# A minibinder for molybdopterin-guanine dinucleotide biosynthesis protein B

Target, from Salimicrobium (possibly a single domain of the protein): MGNPRTLQVVGFRKCGKTTLMNSLVSLATEEGATVVTIKHHGHPSPLILPDEDTDSMQHFRAGADTSIVYGNGVMQMHERCEEEGALSHMYEEAVKRNPDYIFIEGFKQASFPKIVLWRQEEDKRKLMALPQVYMVKEAGLVHEKEEVRRWWEEWIRDTK

Starting binder, 63 residues: MTEMERQLEEIRQKLLAAIERGDVAEYARLDREALAVFRANGRSPQEHAVWMLPLADKMEARQ

Co-folded model of the target and the binder:
């Protein structure tokens, strides 16, 4: 298996992490690259969303260890996973798909290069203490397409 | 056992201790120390990050 180029996006709630993640995916796919994304669900509630009407979700909630549904070229899978080792497991699964890129939203303590998004100064200080901080950006800048493209181009240049 | 393996094992034990204490600054310092060992032995930053994953899982679990 290859070694995909991996970048994390971290920050506190509502700092634009998803917006930046979507932009990175778009920039990579514009180049024809393949991408896997990983996201940490930072809420204590179960990941299962309140869309309980699907048969696959009913099978999973009834106790299935794994539930898979396919339709219109899309596969959804729900699988029970141990809390300890979850990132390790997800990263292994990502690598098995042999993507060009892996983008990770969250998992602050992992050691991949990360873009830190901040809104308040006290949060910035905490985020800058994380391992392998690569870029530190004000959260509002994620909405400026030319800024985000420049961040992307710099990262590609630095990891070539 | 190679010198690299000995160095990394020593760092791993210190990382586990830092995790037990919740010492964020020491964790980040030891992360950089481990990366330096990987680089000194011609290993990629990705190999370092993968080596850190079980430790990162433990550190995340404390939060």
């Amino acid at each position: 298996m290859g070694n995909p180029r991996t970048l994390q996006v971290v920050g506190f709630r509502k700092c634009g992490k998803t917006t930046l993640m979507n932009s990175l995916v778009s920039l990579a796919t514009e180049e024809g690259a393949t991408v896997v994304t990983i996201k940490h669900h930072g809420h204590p509630s179960p990941l299962i969303l309140p869309d309980e009407d699907t048969d696959s979700m009913q099978h999973f909630r009834a106790g299935a260890d794994t539930s898979i549904v396919y339709g219109n070229g899309v596969m959804q899978m729900h699988e029970r996973c141990e809390e300890e080792g979850a990132l390790s497991h997800m990263y292994e699964e990502a690598v098995k798909r042999n993507p060009d890129y892996i983008f990770i939203e969250g998992f602050k303590q992992a050691s991949f290069p990360k873009i830190v998004l901040w809104r308040q100064e006290e949060d910035k200080r905490k985020l800058m203490a994380l391992p392998q901080v690569y870029m530190v950006k004000e959260a509002g800048l994620v909405h400026e397409k030319e800024e985000v493209r420049r961040w992307w181009e710099e990262w590609i240049r630095d990891t070539k | 056992m190679t010198e690299m393996e000995r160095q990394l094992e020593e760092i791993r034990q210190k990382l586990l201790a830092a995790i037990e204490r919740g010492d964020v600054a020491e964790y980040a310092r030891l992360d950089r120390e481990a990366l330096a060992v990987f680089r000194a032995n011609g290993r990629s930053p990705q190999e370092h990050a993968v080596w850190m994953l079980p430790l990162a899982d433990k550190m995340e679990a404390r939060q």

The site combines a helical patch of the target (Leu87, Ser88, Tyr91) with its loops at Phe107–Phe112 and Pro131–Gln132. The binder's helix 3 spans the patch and the first loop, while its helix 2 reaches both loops. All structures and outcomes are computed, not measured: each effect comes from comparing predicted interfaces.

## The rim beside target Pro131

Under Ala28→Val, predicted binding to the target is better. The helix 2 alanine only grazes target Ala129, whereas valine rests against Leu130 and Pro131, probably filling a small nonpolar gap. Elsewhere, binder Gln46 and Asp57 gain hydrogen bonds to the target backbone. Val28 is carried forward.

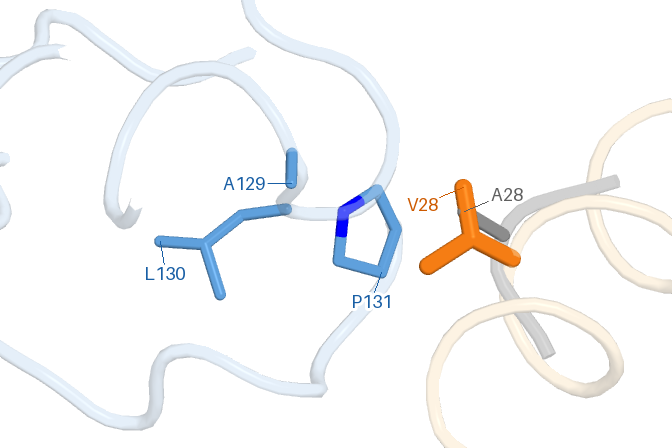
Ala28→Val beside target Ala129, Leu130 and Pro131, with the old side chain gray, the new one orange and target residues blue. Only one of the repeated predictions is pictured each time, with dashes for its possible hydrogen bonds; the description keeps to bonds found in a majority of the models.

## The faces of helices 2 and 3

Put simply, His48→Glu, Leu53→Ala and Glu60→Val are predicted to make this binder stick much less tightly. Glu48 hydrogen-bonds to target Ser111 and Gln132, but Ala53 loses leucine's contacts with Tyr91 and Phe112, and Val60 cannot keep glutamate's bonds to the Lys108 and Gln109 backbone. These losses plausibly outweigh the gain, though no mutation is isolated.

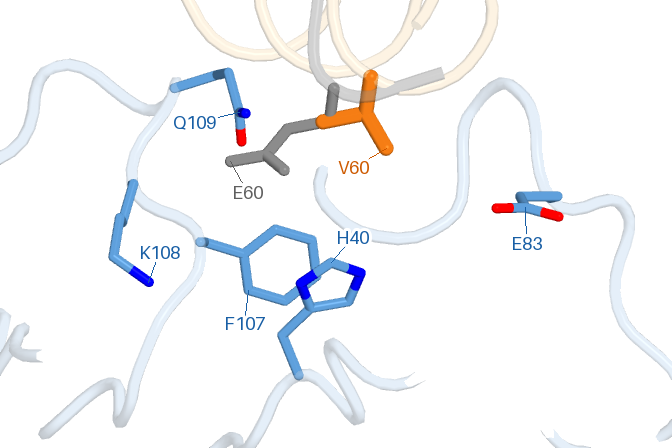
Glu60→Val near target Phe107, Lys108 and Gln109.

The complex bearing Asp31→Asn, Leu53→Pro and Pro54→Asn is predicted to be far looser than that of the best design so far. The mutant has no reliable placement on the target. Removing the charge from Asp31 could weaken its bonds to target Ser111 and Gln132, and a proline at 53 could distort helix 3.

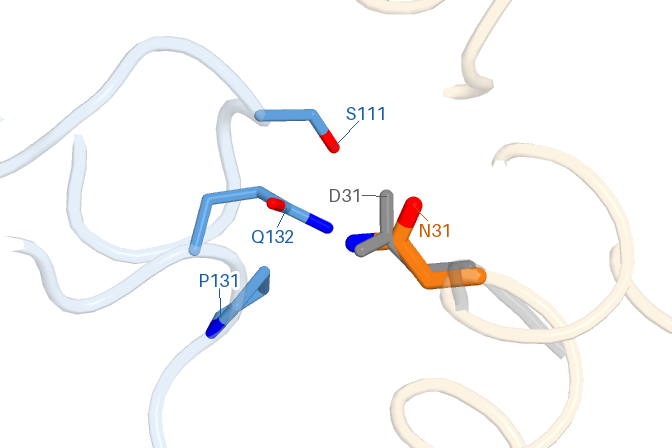
Asp31→Asn, overlaid on the earlier design's pose, with target Ser111, Pro131 and Gln132.

Carrying Tyr27→Lys, Asp31→Gln and Gln46→Leu, the modelled complex appears much less stable. Lys27 hydrogen-bonds to target Gln109 but lacks the ring that lay against Gln109 and Pro131. Gln31 loses the bonds to Ser111 and Gln132, and Leu46 trades a bond to the target's Pro4 backbone for contact with its Asn3 and Thr6. A weakened helix 2 face is a plausible cause.

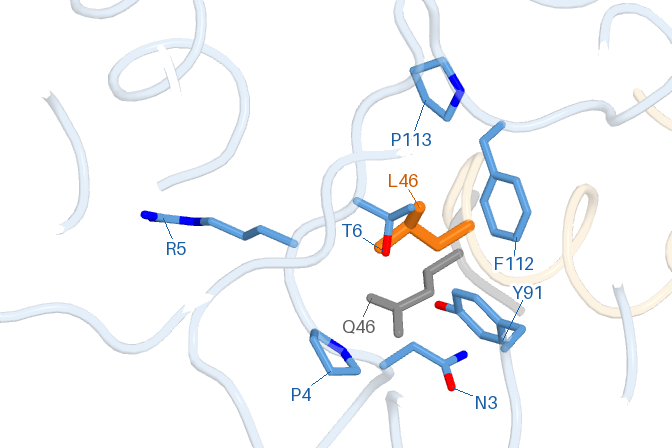
Gln46→Leu near target Asn3, Pro4 and Thr6.

The binder bearing Val28→Trp, Ala56→Trp and Ala61→Tyr is expected to stick far worse than the best design so far. Large rings replace small side chains facing target Leu130 and Pro131 (position 28), Ala110 (56) and Glu83 (61). Crowding is a reasonable guess, but the binder's position is too uncertain to show it.

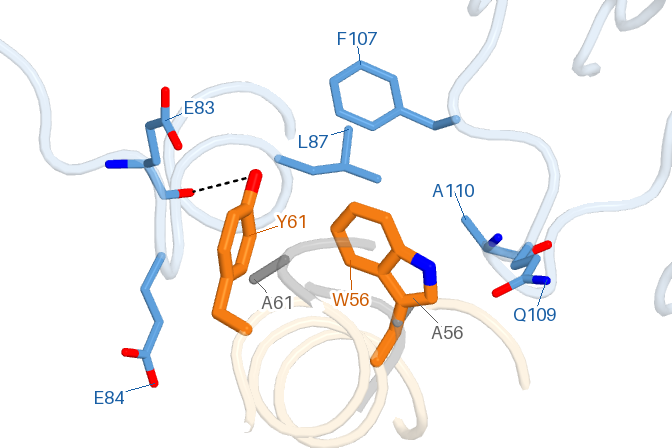
Ala56→Trp and Ala61→Tyr near target Glu83, Gln109 and Ala110.

## Polar contacts with the target's loops

Under Glu60→Gln, predicted binding is essentially unaffected, and glutamate stays. Near the end of helix 3, Glu60 lies against target Phe107 and hydrogen-bonds to the backbone of Lys108 and Gln109, while glutamine only brushes these residues. The contacts do not explain why the loss costs so little.

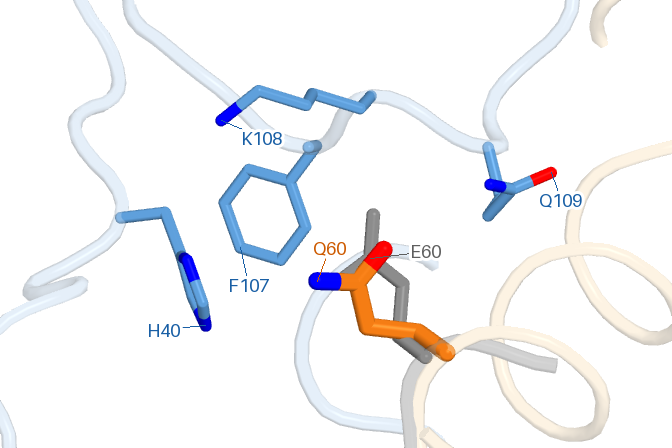
Glu60→Gln with target His40, Phe107, Lys108 and Gln109.

Asp31→Lys is predicted to make the binder stick far less tightly, and it leaves no dependable binding arrangement. Aspartate's short carboxylate can accept hydrogen bonds from target Ser111 and Gln132. Lysine is longer, positive and only a donor, so this single mutation suggests that the site needs an acceptor here.

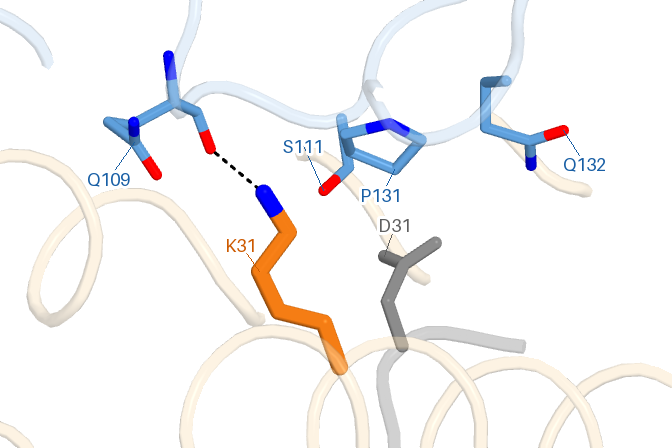
Asp31→Lys near target Ser111, Pro131 and Gln132.

The complex with His48→Tyr, Asp57→Gln and Glu60→Arg is likely much looser, according to a prediction that cannot settle on its geometry. His48 had touched target Gln132, and Asp57 had hydrogen-bonded to Ser88 and the backbone of Ala86–Ser88. A carboxylate suits the exposed amide groups at the start of a helix, so losing Asp57 may matter, as may reversing the charge at 60.

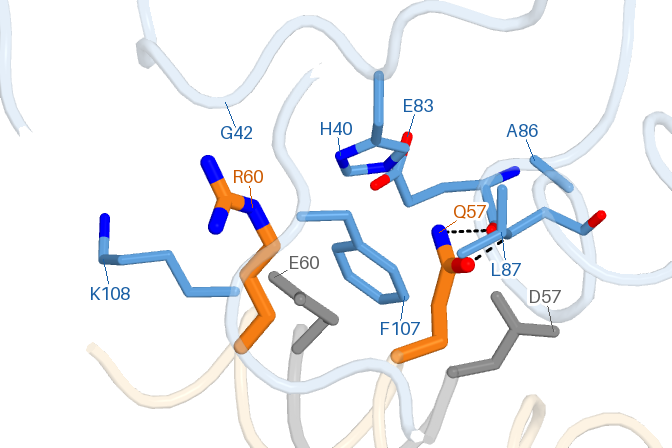
Asp57→Gln and Glu60→Arg near target Ala86, Leu87, Phe107 and Lys108.

With Val28→Trp, Asp31→Gln and Leu53→His, the computed complex appears far less stable, and its arrangement is unresolved. The mutant puts bulk beside target Pro131, removes the carboxylate facing Ser111, and brings a polar ring to Leu87, Tyr91 and Phe112. Any of these could be responsible.

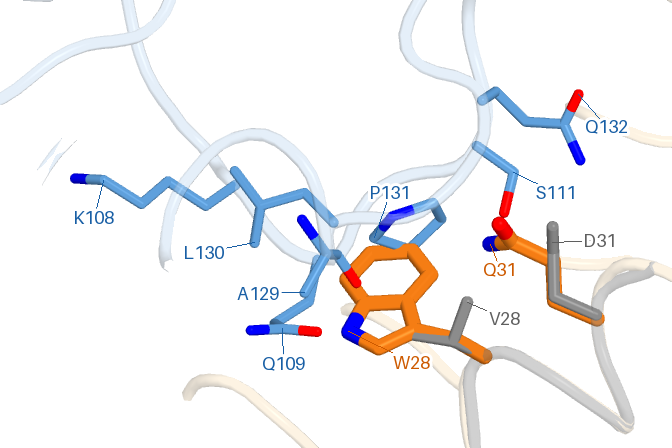
Val28→Trp and Asp31→Gln, overlaid on the earlier design's pose, with target Ser111, Leu130, Pro131 and Gln132.

## Along helix 3

The binder bearing Pro54→Asn is predicted to stick far worse than the best design so far, with no trustworthy docked position. Pro54 makes only glancing contact with target Ser88, so the contacts offer no explanation. Proline may shape helix 3 so that neighboring Leu53 and Asp57 meet the target. This mutation alone could account for the earlier result with Asn31 and Pro53.

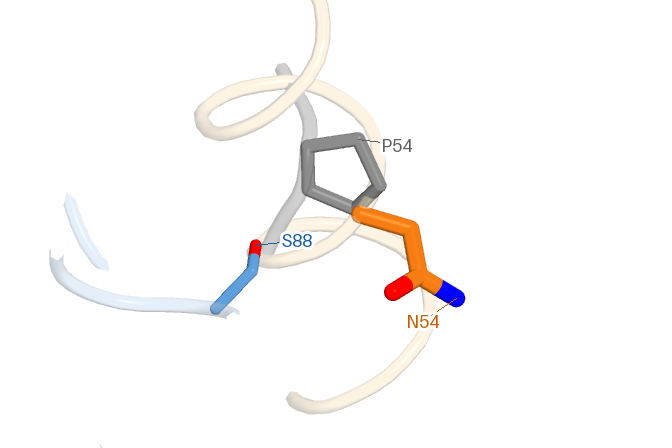
Pro54→Asn, overlaid on the earlier design's pose, beside target Ser88.

Under Gln46→Glu, Pro54→Asp and Ala56→Gly, predicted binding is much worse, and the binder cannot be placed with confidence. The replaced residues had met the target's Pro4 backbone, Ser88 and Ala110, respectively. Losing Pro54 again is a plausible cause, which leaves the other mutations unjudged.

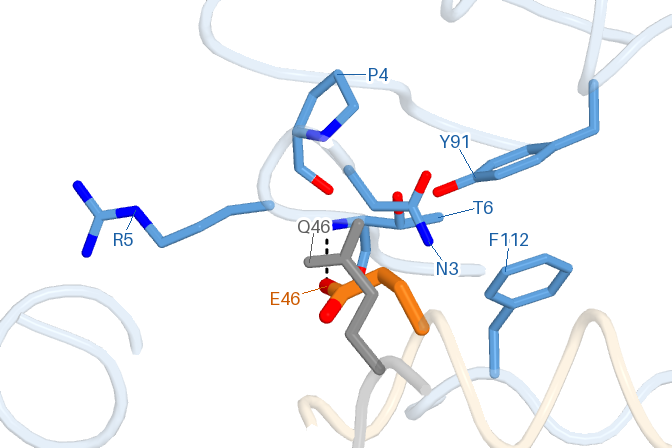
Gln46→Glu near target Asn3, Pro4 and Arg5.

Met59→Gln is expected to leave the binder sticking about as tightly as before, and it is not adopted. Both side chains lie against target Gln109, suggesting that this contact needs a flexible chain of similar length more than a nonpolar one.

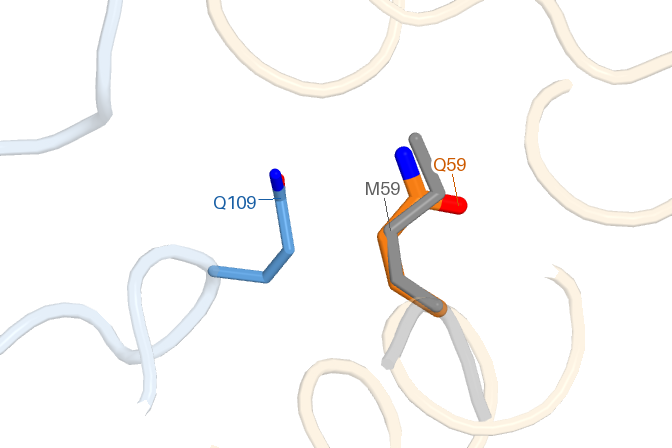
Met59→Gln beside target Gln109.

The predicted complex bearing Gln46→Val, Ala49→Thr and Glu60→Tyr is far looser than that of the best design so far, and has no well-defined geometry. Ala49 sits against target Ser111 and Phe112, where a branched side chain may not fit. The mutant also removes the side chains that bonded to the target backbone at Pro4 and at Lys108–Gln109.

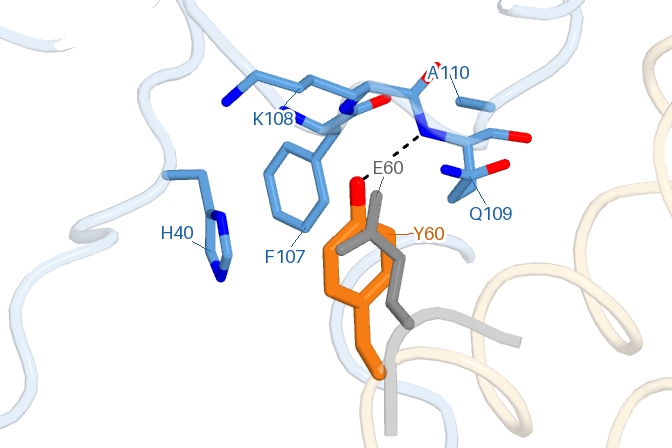
Glu60→Tyr near target His40, Phe107, Lys108 and Gln109.

Carrying Ala49→Leu, Met59→Gln and Glu60→Trp, the modelled complex appears much less stable, again with an uncertain placement. Gln59 is neutral alone, so suspicion falls on the added bulk against target Ser111 and Phe112 (position 49) or beside Phe107 (position 60). The two cannot be separated.

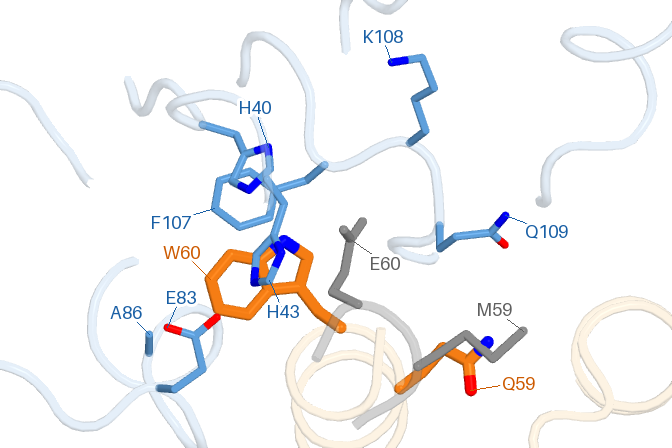
Glu60→Trp and Met59→Gln near target Phe107, Lys108 and Gln109.

The binder bearing Leu53→Val is predicted to stick about as well as the best design so far, which keeps its leucine. Valine still meets target Leu87 and Phe112 and adds Ser88. It loses Tyr91, but binder Val50 takes up that contact, so the nonpolar patch seems to stay covered.

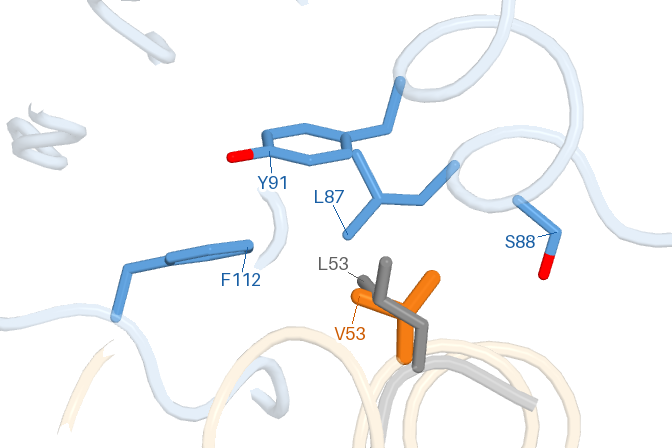
Leu53→Val with target Leu87, Ser88, Tyr91 and Phe112.

Under Ala56→Gly, predicted binding is better, and the mutation is carried forward. Alanine's methyl group rests on target Ala110, whereas glycine just skims Gln109. A few contacts elsewhere also disappear, so the contacts do not explain the gain; helix 3 may simply settle more easily against the loop. The earlier loss with Gly56 therefore probably came from the accompanying mutations.

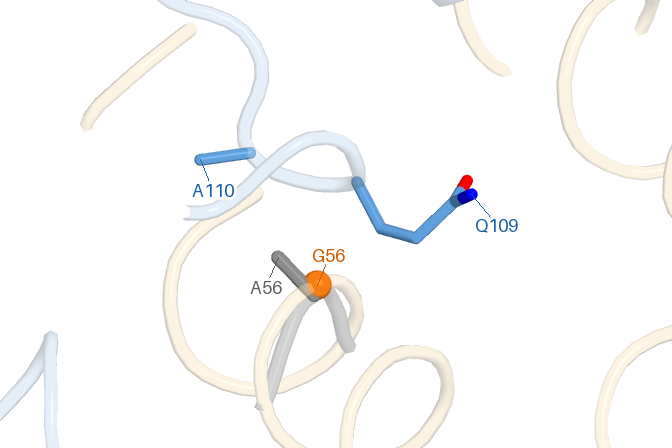
Ala56→Gly beside target Gln109 and Ala110.

## Helix 2 and the edges of the site

Together, Glu10→Ala, Val24→Gln and Pro45→Ile are predicted to make the binder stick more tightly, and all are carried forward. On helix 2, Val24 has no lasting target contact, but glutamine hydrogen-bonds to target Gln109 and the Ala129 backbone, bridging two loops. Ile45 lightly touches target Pro113, and position 10 on helix 1 stays out of the interface. Gln24 is the most plausible contributor, although it is not tested alone.

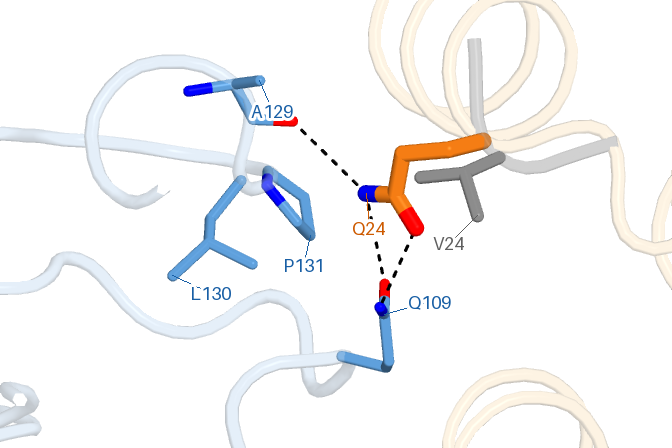
Val24→Gln with target Gln109, Ala129, Leu130 and Pro131.

The complex bearing Asp31→Glu is predicted to be about as tight as that of the best design so far, so aspartate stays. Glutamate keeps the hydrogen bonds to target Ser111 and Gln132 and adds close contact with them and Pro131. Set beside the lysine mutant, this suggests that the carboxylate matters more than its exact reach.

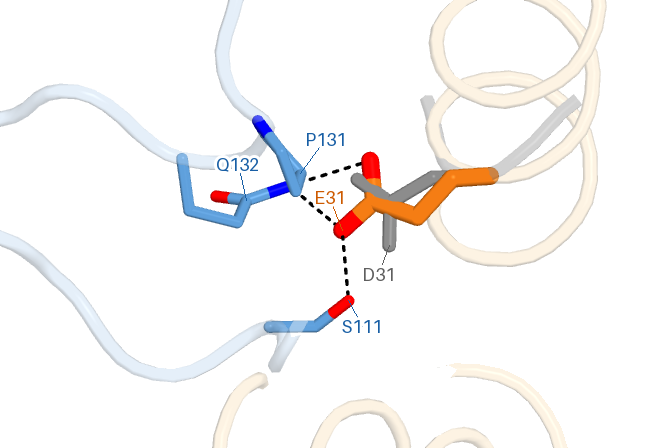
Asp31→Glu with target Ser111, Pro131 and Gln132.

## What the target wants from a binder

The best design overall carries Glu10→Ala, Val24→Gln, Ala28→Val, Pro45→Ile and Ala56→Gly. Its interface is modelled with confidence, and it is predicted to bind far better than the starting design.

Final binder: MTEMERQLEAIRQKLLAAIERGDQAEYVRLDREALAVFRANGRSIQEHAVWMLPLGDKMEARQ

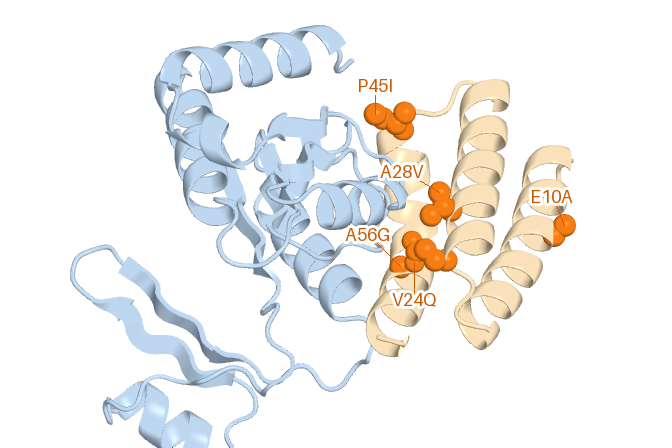
The final complex, with the target pale blue, the binder pale orange and side chains that differ from the start as orange spheres.

On helix 2, the predictions favor a carboxylate at 31, either Asp or Glu, for target Ser111 and Gln132, and a compact nonpolar side chain such as Val28 against Leu130 and Pro131. The favored design also uses Tyr27 and Gln24 to hold target Gln109, though neither is tested in isolation.

On helix 3, they favor Leu or Val at 53 over target Leu87 and Phe112, proline at 54 and glycine at 56. Asp57 bonds to the start of the target's helix and Ala49 fits against Ser111 and Phe112; both seem worth keeping, although they change only in combination. Positions 59 and 60 each tolerate glutamine.

The clearest changes to avoid are lysine at 31 and asparagine in place of Pro54. With less certainty, the predictions also disfavor large aromatic rings at 28, 56 and 60, side chains larger than alanine at 49, and alanine, proline or histidine at 53.